# Side chains at the interface of a minibinder and a dUTPase

The starting design was a helical minibinder of 64 residues, modelled against deoxyuridine 5'-triphosphate nucleotidohydrolase (dUTPase) from an unclassified Chloroflexota bacterium.

Target sequence: MPLTKNELIKYLNPLEGQPLVENMVDPAVQVQPAGIDLSLQKIFRFVSSATVAFTQAETHLPEYEEVPFDEKGLALLVPGPYKLVVNEIVHLPPNLMGIAQPRSTMLRCGATVNTALWDPGYNGRSELLLVVHNPQGLQLAYQARVAQLCFYELSSSLGEGETYQGRYQGENVRAG

Starting binder: QPLSDEEFLLLLVWYRTQIKKAKTPEERRAVKRAYRALIEAYKESHGDPSEYVEEAIAYYLKNF

Binder helix 1 lay across the target's N-terminal region. Its L9, L10, V13 and W14 covered a nonpolar patch formed by target I9, L12, P27 and V31. Binder R16 hydrogen-bonded to target N13 and the L12 backbone, while binder E6 and K20 formed salt bridges with target K5 and E22, respectively. From helix 3, binder Y52, E55, Y59 and Y60 met target K10 and the N13–L15 loop.

All structures and binding outcomes here were computed, not measured. Substitutions refer to the binder, and each variant was built from and compared with the best so far, called the working design.

## 1. E6Y, L9Y, R16L

This variant was predicted to impair binding severely. It had no reliable pose, so its contacts could not be read. The substitutions removed the partner of target K5, added bulk beside target I9 and eliminated the hydrogen-bonding side chain at 16. Any of these could have been responsible.

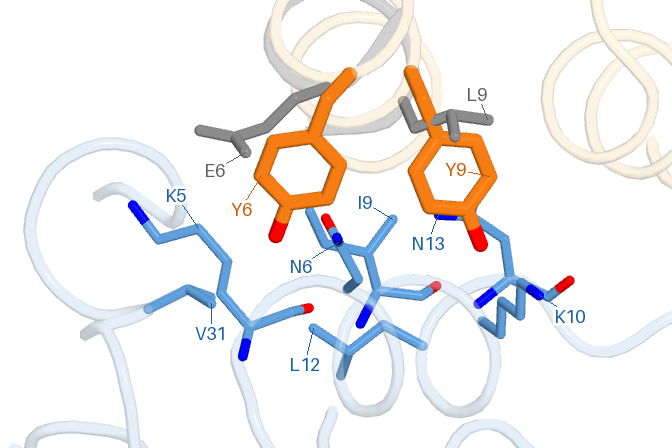
E6Y and L9Y, overlaid on the earlier pose near target K5, I9 and N13, with old side chains gray, new ones orange and target residues blue. These views use one predicted model apiece and draw its polar contacts as dashes; a bond that most other predictions lack is treated as absent in the text.

## 2. L10E, Y60R

The pair underperformed badly in silico, and the binder could not be placed with confidence. Binder L10 had nestled against target I9, P27 and V31. Burying a carboxylate there would probably be costly, although the loss of binder Y60 may have contributed.

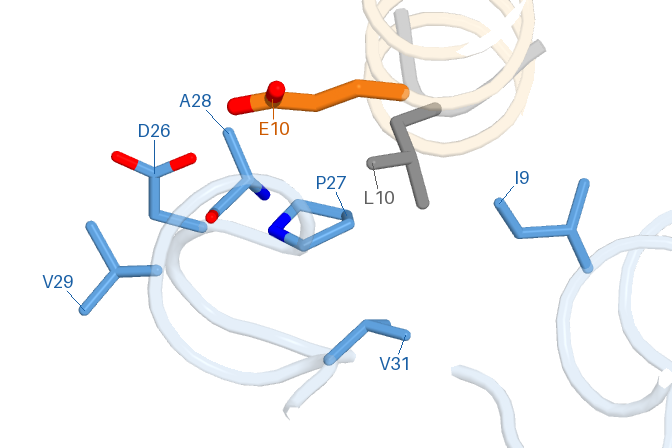
L10E, overlaid on the earlier pose among target I9, P27 and V31.

## 3. K21R, Y59H, Y60D

Predicted binding was essentially unchanged, and the starting design was kept. Binder R21 hydrogen-bonded to target N23, which the lysine had only grazed. Meanwhile, binder H59 only brushed target P14 and L15, and binder D60 lost the tyrosine's contacts with target N13 and P14. Either the gain offset the losses, or these tyrosines contributed little.

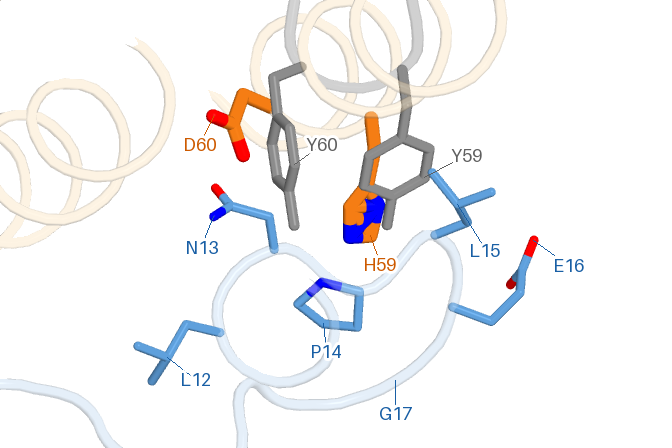
Y59H and Y60D beside target N13, P14 and L15.

## 4. K21N, A41S

These substitutions were predicted to improve binding, and both entered the working design. Binder N21 formed a hydrogen bond with target N23, as suits two amides that can each donate and accept. Position 41, in helix 2, had no lasting target contact before or after. The new bond is the likelier explanation, but K21N was not tested alone.

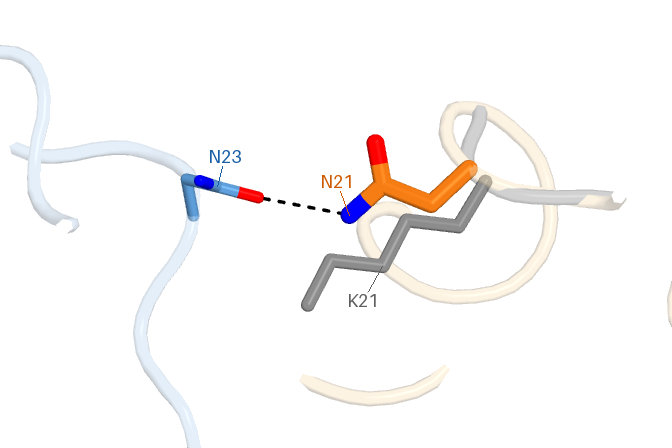
K21N next to target N23.

## 5. R16H, T17G, Y59K

In silico, this variant fell far below the working design. Binder H16 lost the arginine's bonds to target L12 and N13, and binder G17 lost the threonine's packing on target N23. Binder K59 still lay against target L15 and took up a bond to the P14 backbone, which binder Y60 exchanged for one to target N13. The damage plausibly arose in helix 1, where glycine could also destabilize the helix.

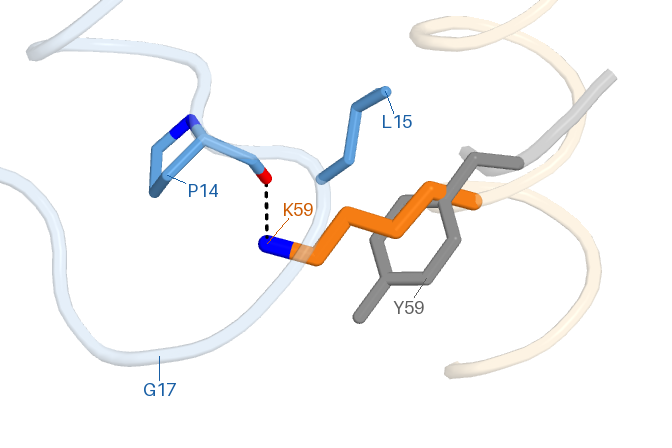
Y59K beside target P14 and L15.

## 6. V31F, P49A, E55K

The variant outperformed the working design in silico and replaced it, carrying all three substitutions forward. Binder positions 31, in helix 2, and 49, in a loop, made no steady target contact in either form. Binder K55 rested on target L15, as the glutamate had. The contacts do not explain the gain, which might reflect charge or the binder's own fold.

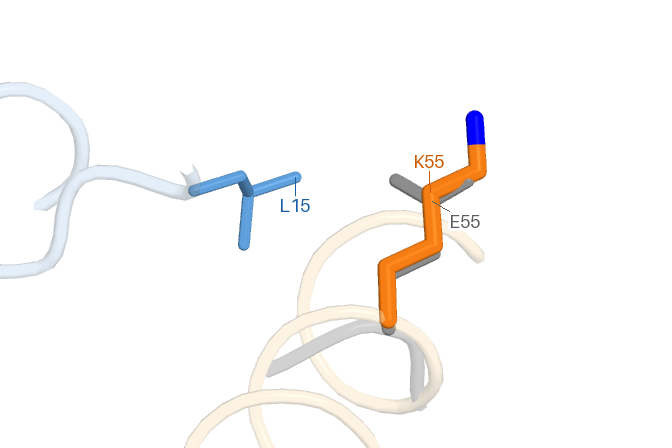
E55K against target L15.

## 7. Y59E, Y60R

This pair was predicted to impair binding. Binder E59 still touched target L15, and binder R60 kept the bond to the target P14 backbone but no longer packed on N13. Charged side chains may cover this loop less well than rings, though variant 3 had lost both tyrosines without a net penalty.

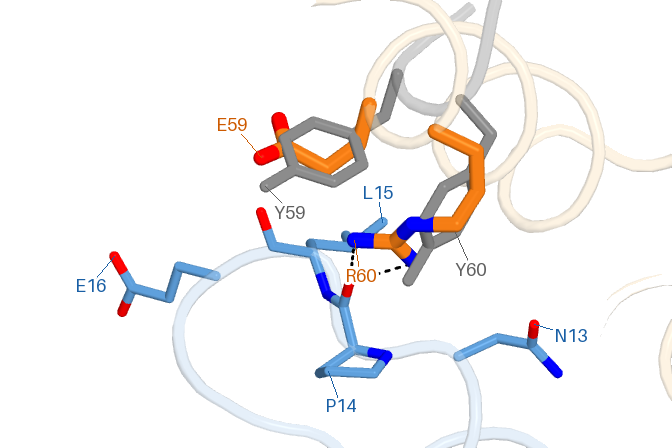
Y59E and Y60R along target N13, P14, L15 and E16.

## 8. R16K, K55E, Y59L

A large loss of binding was predicted. Binder K16 merely grazed target P19, leaving the arginine's bonds to L12 and N13 unmade. Binder L59 maintained packing on target L15, but E55 scarcely reached it, and binder L9 and Y60 lost their bonds to target N13 and P14, respectively. Positive charge alone seemed insufficient at 16, perhaps because arginine's broad guanidinium group bridges acceptors more easily.

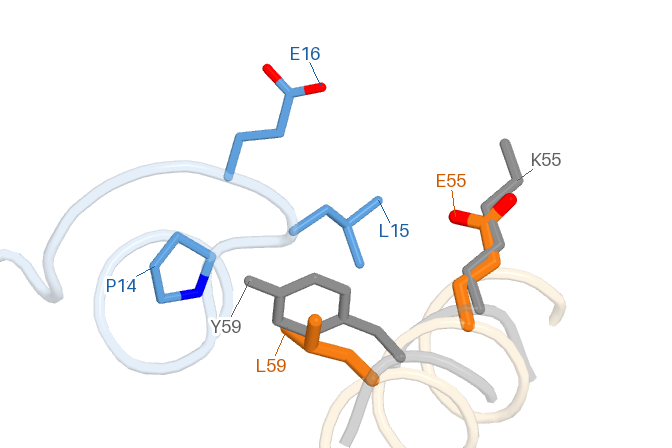
K55E and Y59L near target P14, L15 and E16.

## 9. L9W, Y52W, K55R

This combination underperformed in silico. Binder W9 still packed on target I9 and N13, but the backbone bond from position 9 to N13 disappeared. Binder W52 covered target K10 and L15 without the tyrosine's bonds to the K10 and N13 backbone, while binder R55 stayed on L15. Larger rings apparently did not make up for lost hydrogen bonds.

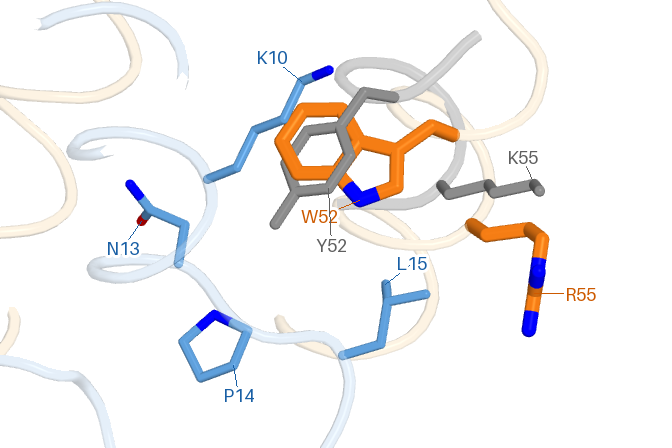
Y52W and K55R beside target K10, N13 and L15.

## 10. H46N, Y52E, V53T

Together, these were predicted to impair binding. Binder positions 46 and 53 had no steady target contacts either way. Binder E52 gained a salt bridge with target K10 but gave up the backbone hydrogen bonds and the packing on target L15. An exposed ion pair was probably a poor trade for a ring that did both jobs.

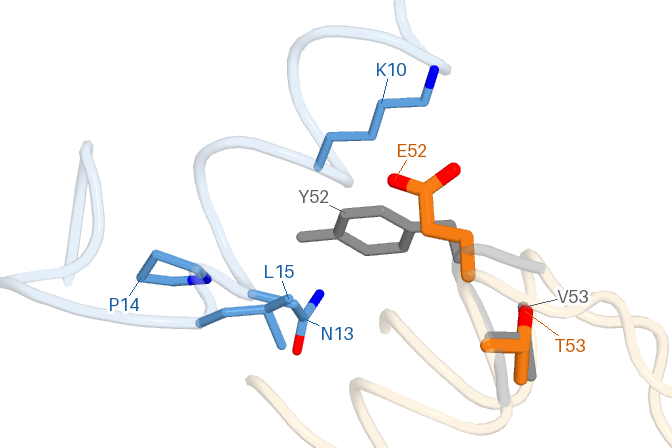
Y52E and V53T near target K10, N13 and L15.

## 11. L10A, Y52R, Y59N

Predicted binding dropped sharply, and the binder adopted a different pose. Binder A10 made a backbone bond to target N13 in place of the leucine's packing on I9, P27 and V31. Neither R52 nor N59 of the binder held on to the target. Stripping nonpolar surface from both helices probably left too little to fix the original orientation.

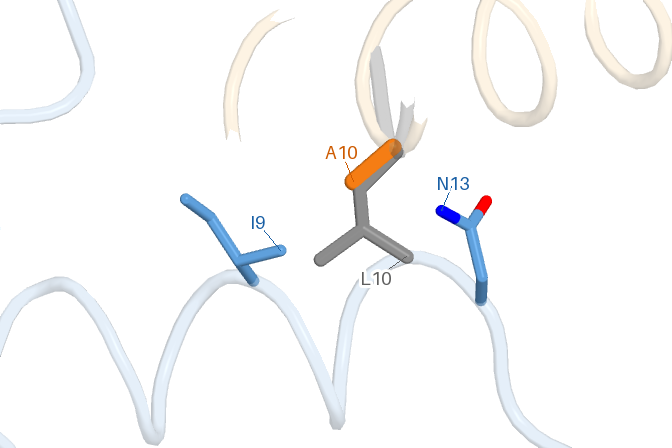
L10A near target I9 and N13, with the old binder overlaid on the new pose.

## 12. L12D, R16K, Y60V

The variant performed much worse in silico. Binder D12, like the leucine before it, only skimmed target N13. Binder K16 again failed to reproduce the arginine's hydrogen bonds, V60 lost touch with the target, and binder Y59 came off target L15. The recurring loss at 16 was a likely contributor.

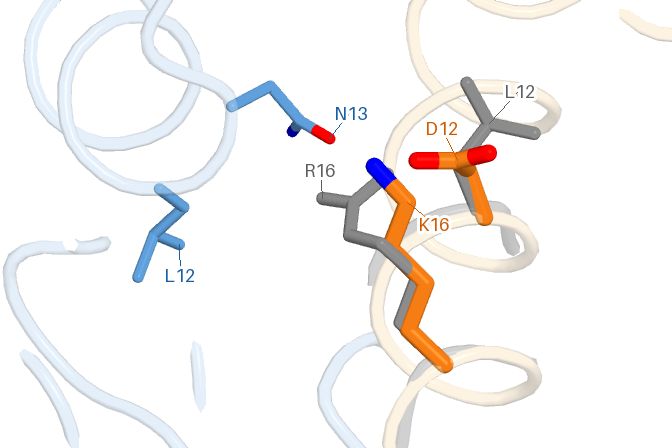
L12D and R16K beside target L12 and N13.

## 13. E6W, W14D, K20H

These changes were predicted to impair binding. Binder W6 retained packing on target I9 but lost the salt bridge to K5, and binder H20 lost the one to target E22. Binder D14 still touched target P27, offering a charge where a ring had been. The result was consistent with useful ion pairs at the ends of helix 1, though it did not isolate them.

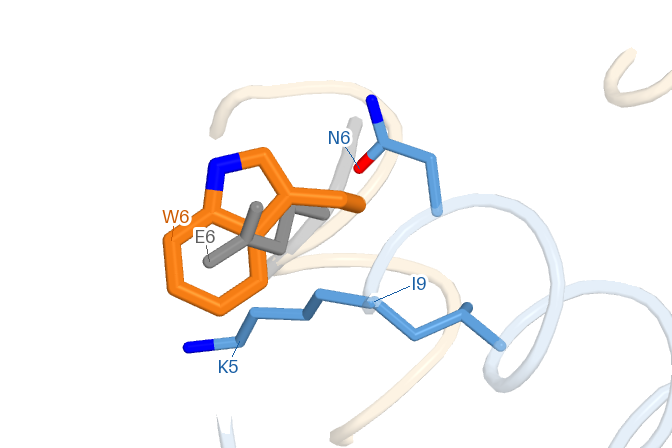
E6W next to target K5, N6 and I9.

## 14. R16H, K55E, A56G

This variant underperformed by a wide margin in silico. Binder H16 settled against target P19 instead of bonding to L12 and N13, and binder L9 and V13 lost their contacts with target N13 and L12, respectively. Binder E55 stayed on target L15, while position 56 went from grazing L15 to grazing N13. Extra packing by binder Y52 and Y59 evidently did not compensate for the changes as a whole.

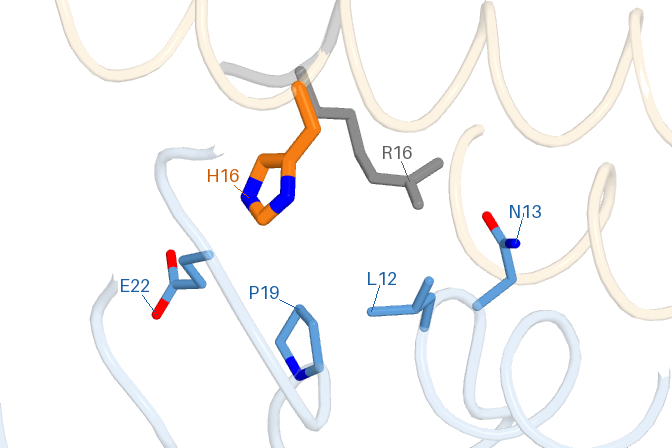
R16H among target L12, N13, P19 and E22.

## 15. V13I, Y60F

These conservative changes were predicted to impair binding. Binder I13 added contact with target N13 to its packing on L12 and P27. Binder F60, lacking the hydroxyl, lost both the bond to the target P14 backbone and the packing on N13, while binder Y59 gained contacts with target P14, E16 and G17. Since variant 3 tolerated losing Y60's contacts, crowding at 13 may also have mattered.

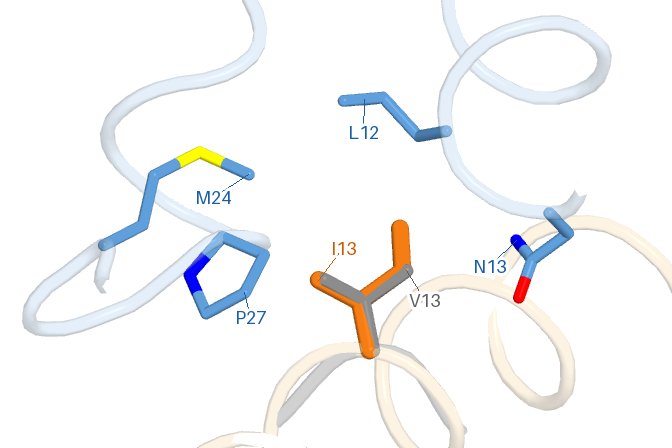
V13I against target L12, N13 and P27.

## 16. E6P, L10Y, K20Q

Binding was predicted to suffer greatly, and no trustworthy pose emerged. The substitutions removed the binder's partners for target K5 and E22 and put proline into helix 1. Tyrosine may also have been too large for the leucine's place among target I9, P27 and V31.

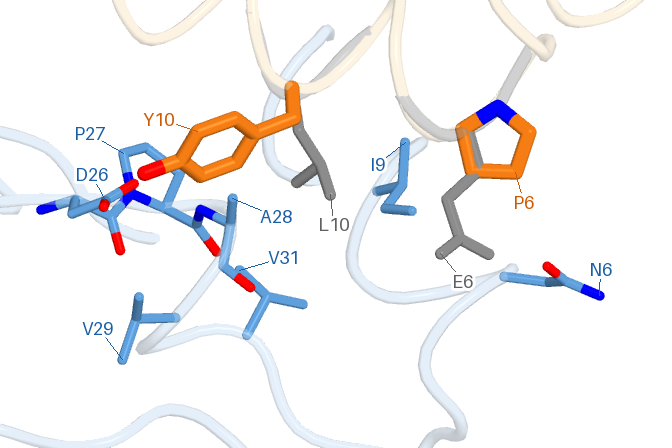
E6P and L10Y, overlaid on the earlier pose near target N6, I9, P27 and V31.

## 17. L10T, V13F, K55D

The variant trailed far behind in silico, again without a dependable pose. Threonine at 10 offered less nonpolar surface, and phenylalanine at 13 needed more room than valine had occupied against target L12 and P27. A poor fit on this patch is plausible, but K55D, beside target L15, cannot be excluded.

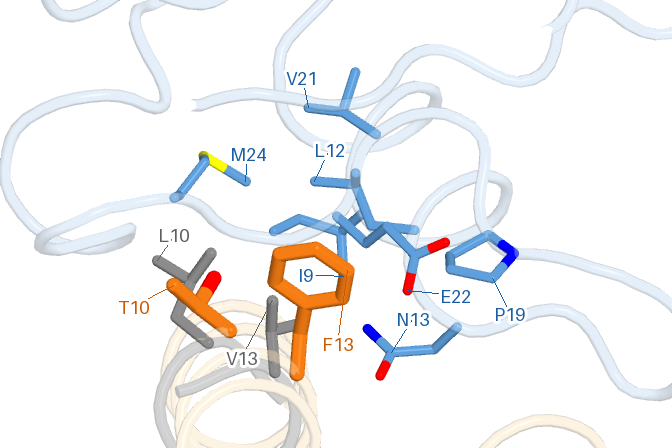
L10T and V13F near target I9, L12 and N13.

## 18. E6R, Y52G

This pair was predicted to impair binding heavily. Binder R6 kept the packing on target K5 and I9 and bonded to N6, but replaced a salt bridge with like charges side by side. Binder G52 lost all the tyrosine's contacts with target K10, N13 and L15, and may have loosened helix 3.

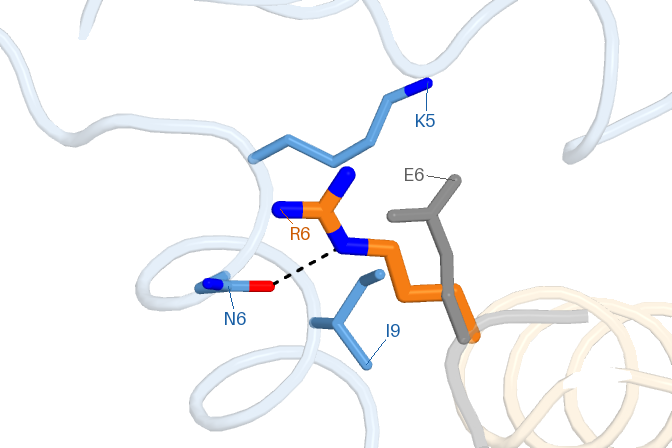
E6R beside target K5, N6 and I9.

## What the predictions favor

Variant 6 was the best overall, carrying K21N, V31F, A41S, P49A and E55K. It far outperformed the starting design in silico, with a confidently modelled interface.

Final binder: QPLSDEEFLLLLVWYRTQIKNAKTPEERRAFKRAYRALIESYKESHGDASEYVEKAIAYYLKNF

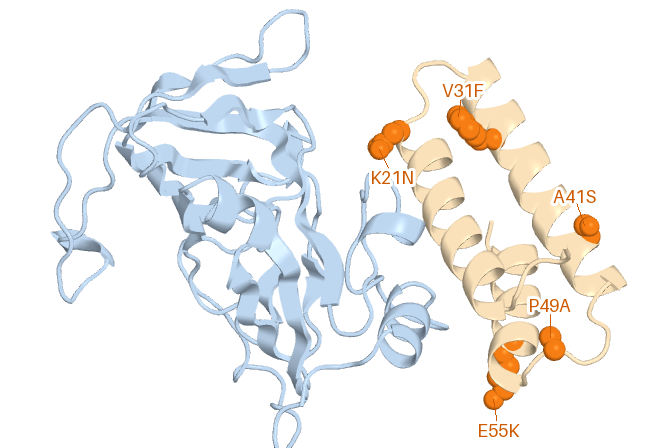
The final complex, with the target pale blue, the binder pale orange and side chains that differ from the start as orange spheres.

Because substitutions came in groups, the preferences at single positions remain inferences. The clearest were for binder L10, filling the patch of target I9, P27 and V31; R16, bonding to target L12 and N13; and Y52, combining packing on target K10 and L15 with bonds to the target backbone. Every variant that replaced one of these was predicted to bind worse.

Around them, the predictions favor leucine at binder position 9, a small nonpolar residue at 13 and a ring at 14 over target P27. They also favor an acid at 6 facing target K5, a base at 20 facing target E22, and a hydrogen-bonding residue such as asparagine at 21 facing target N23. Lysine at 55 and tyrosines at 59 and 60 suited the target's N13–L15 loop, though the evidence there was weaker.

The changes to avoid, on these predictions, are charge or a different size at 10, extra bulk at 9 and 13, lysine or histidine in place of R16, and glycine or proline in the contacting helices.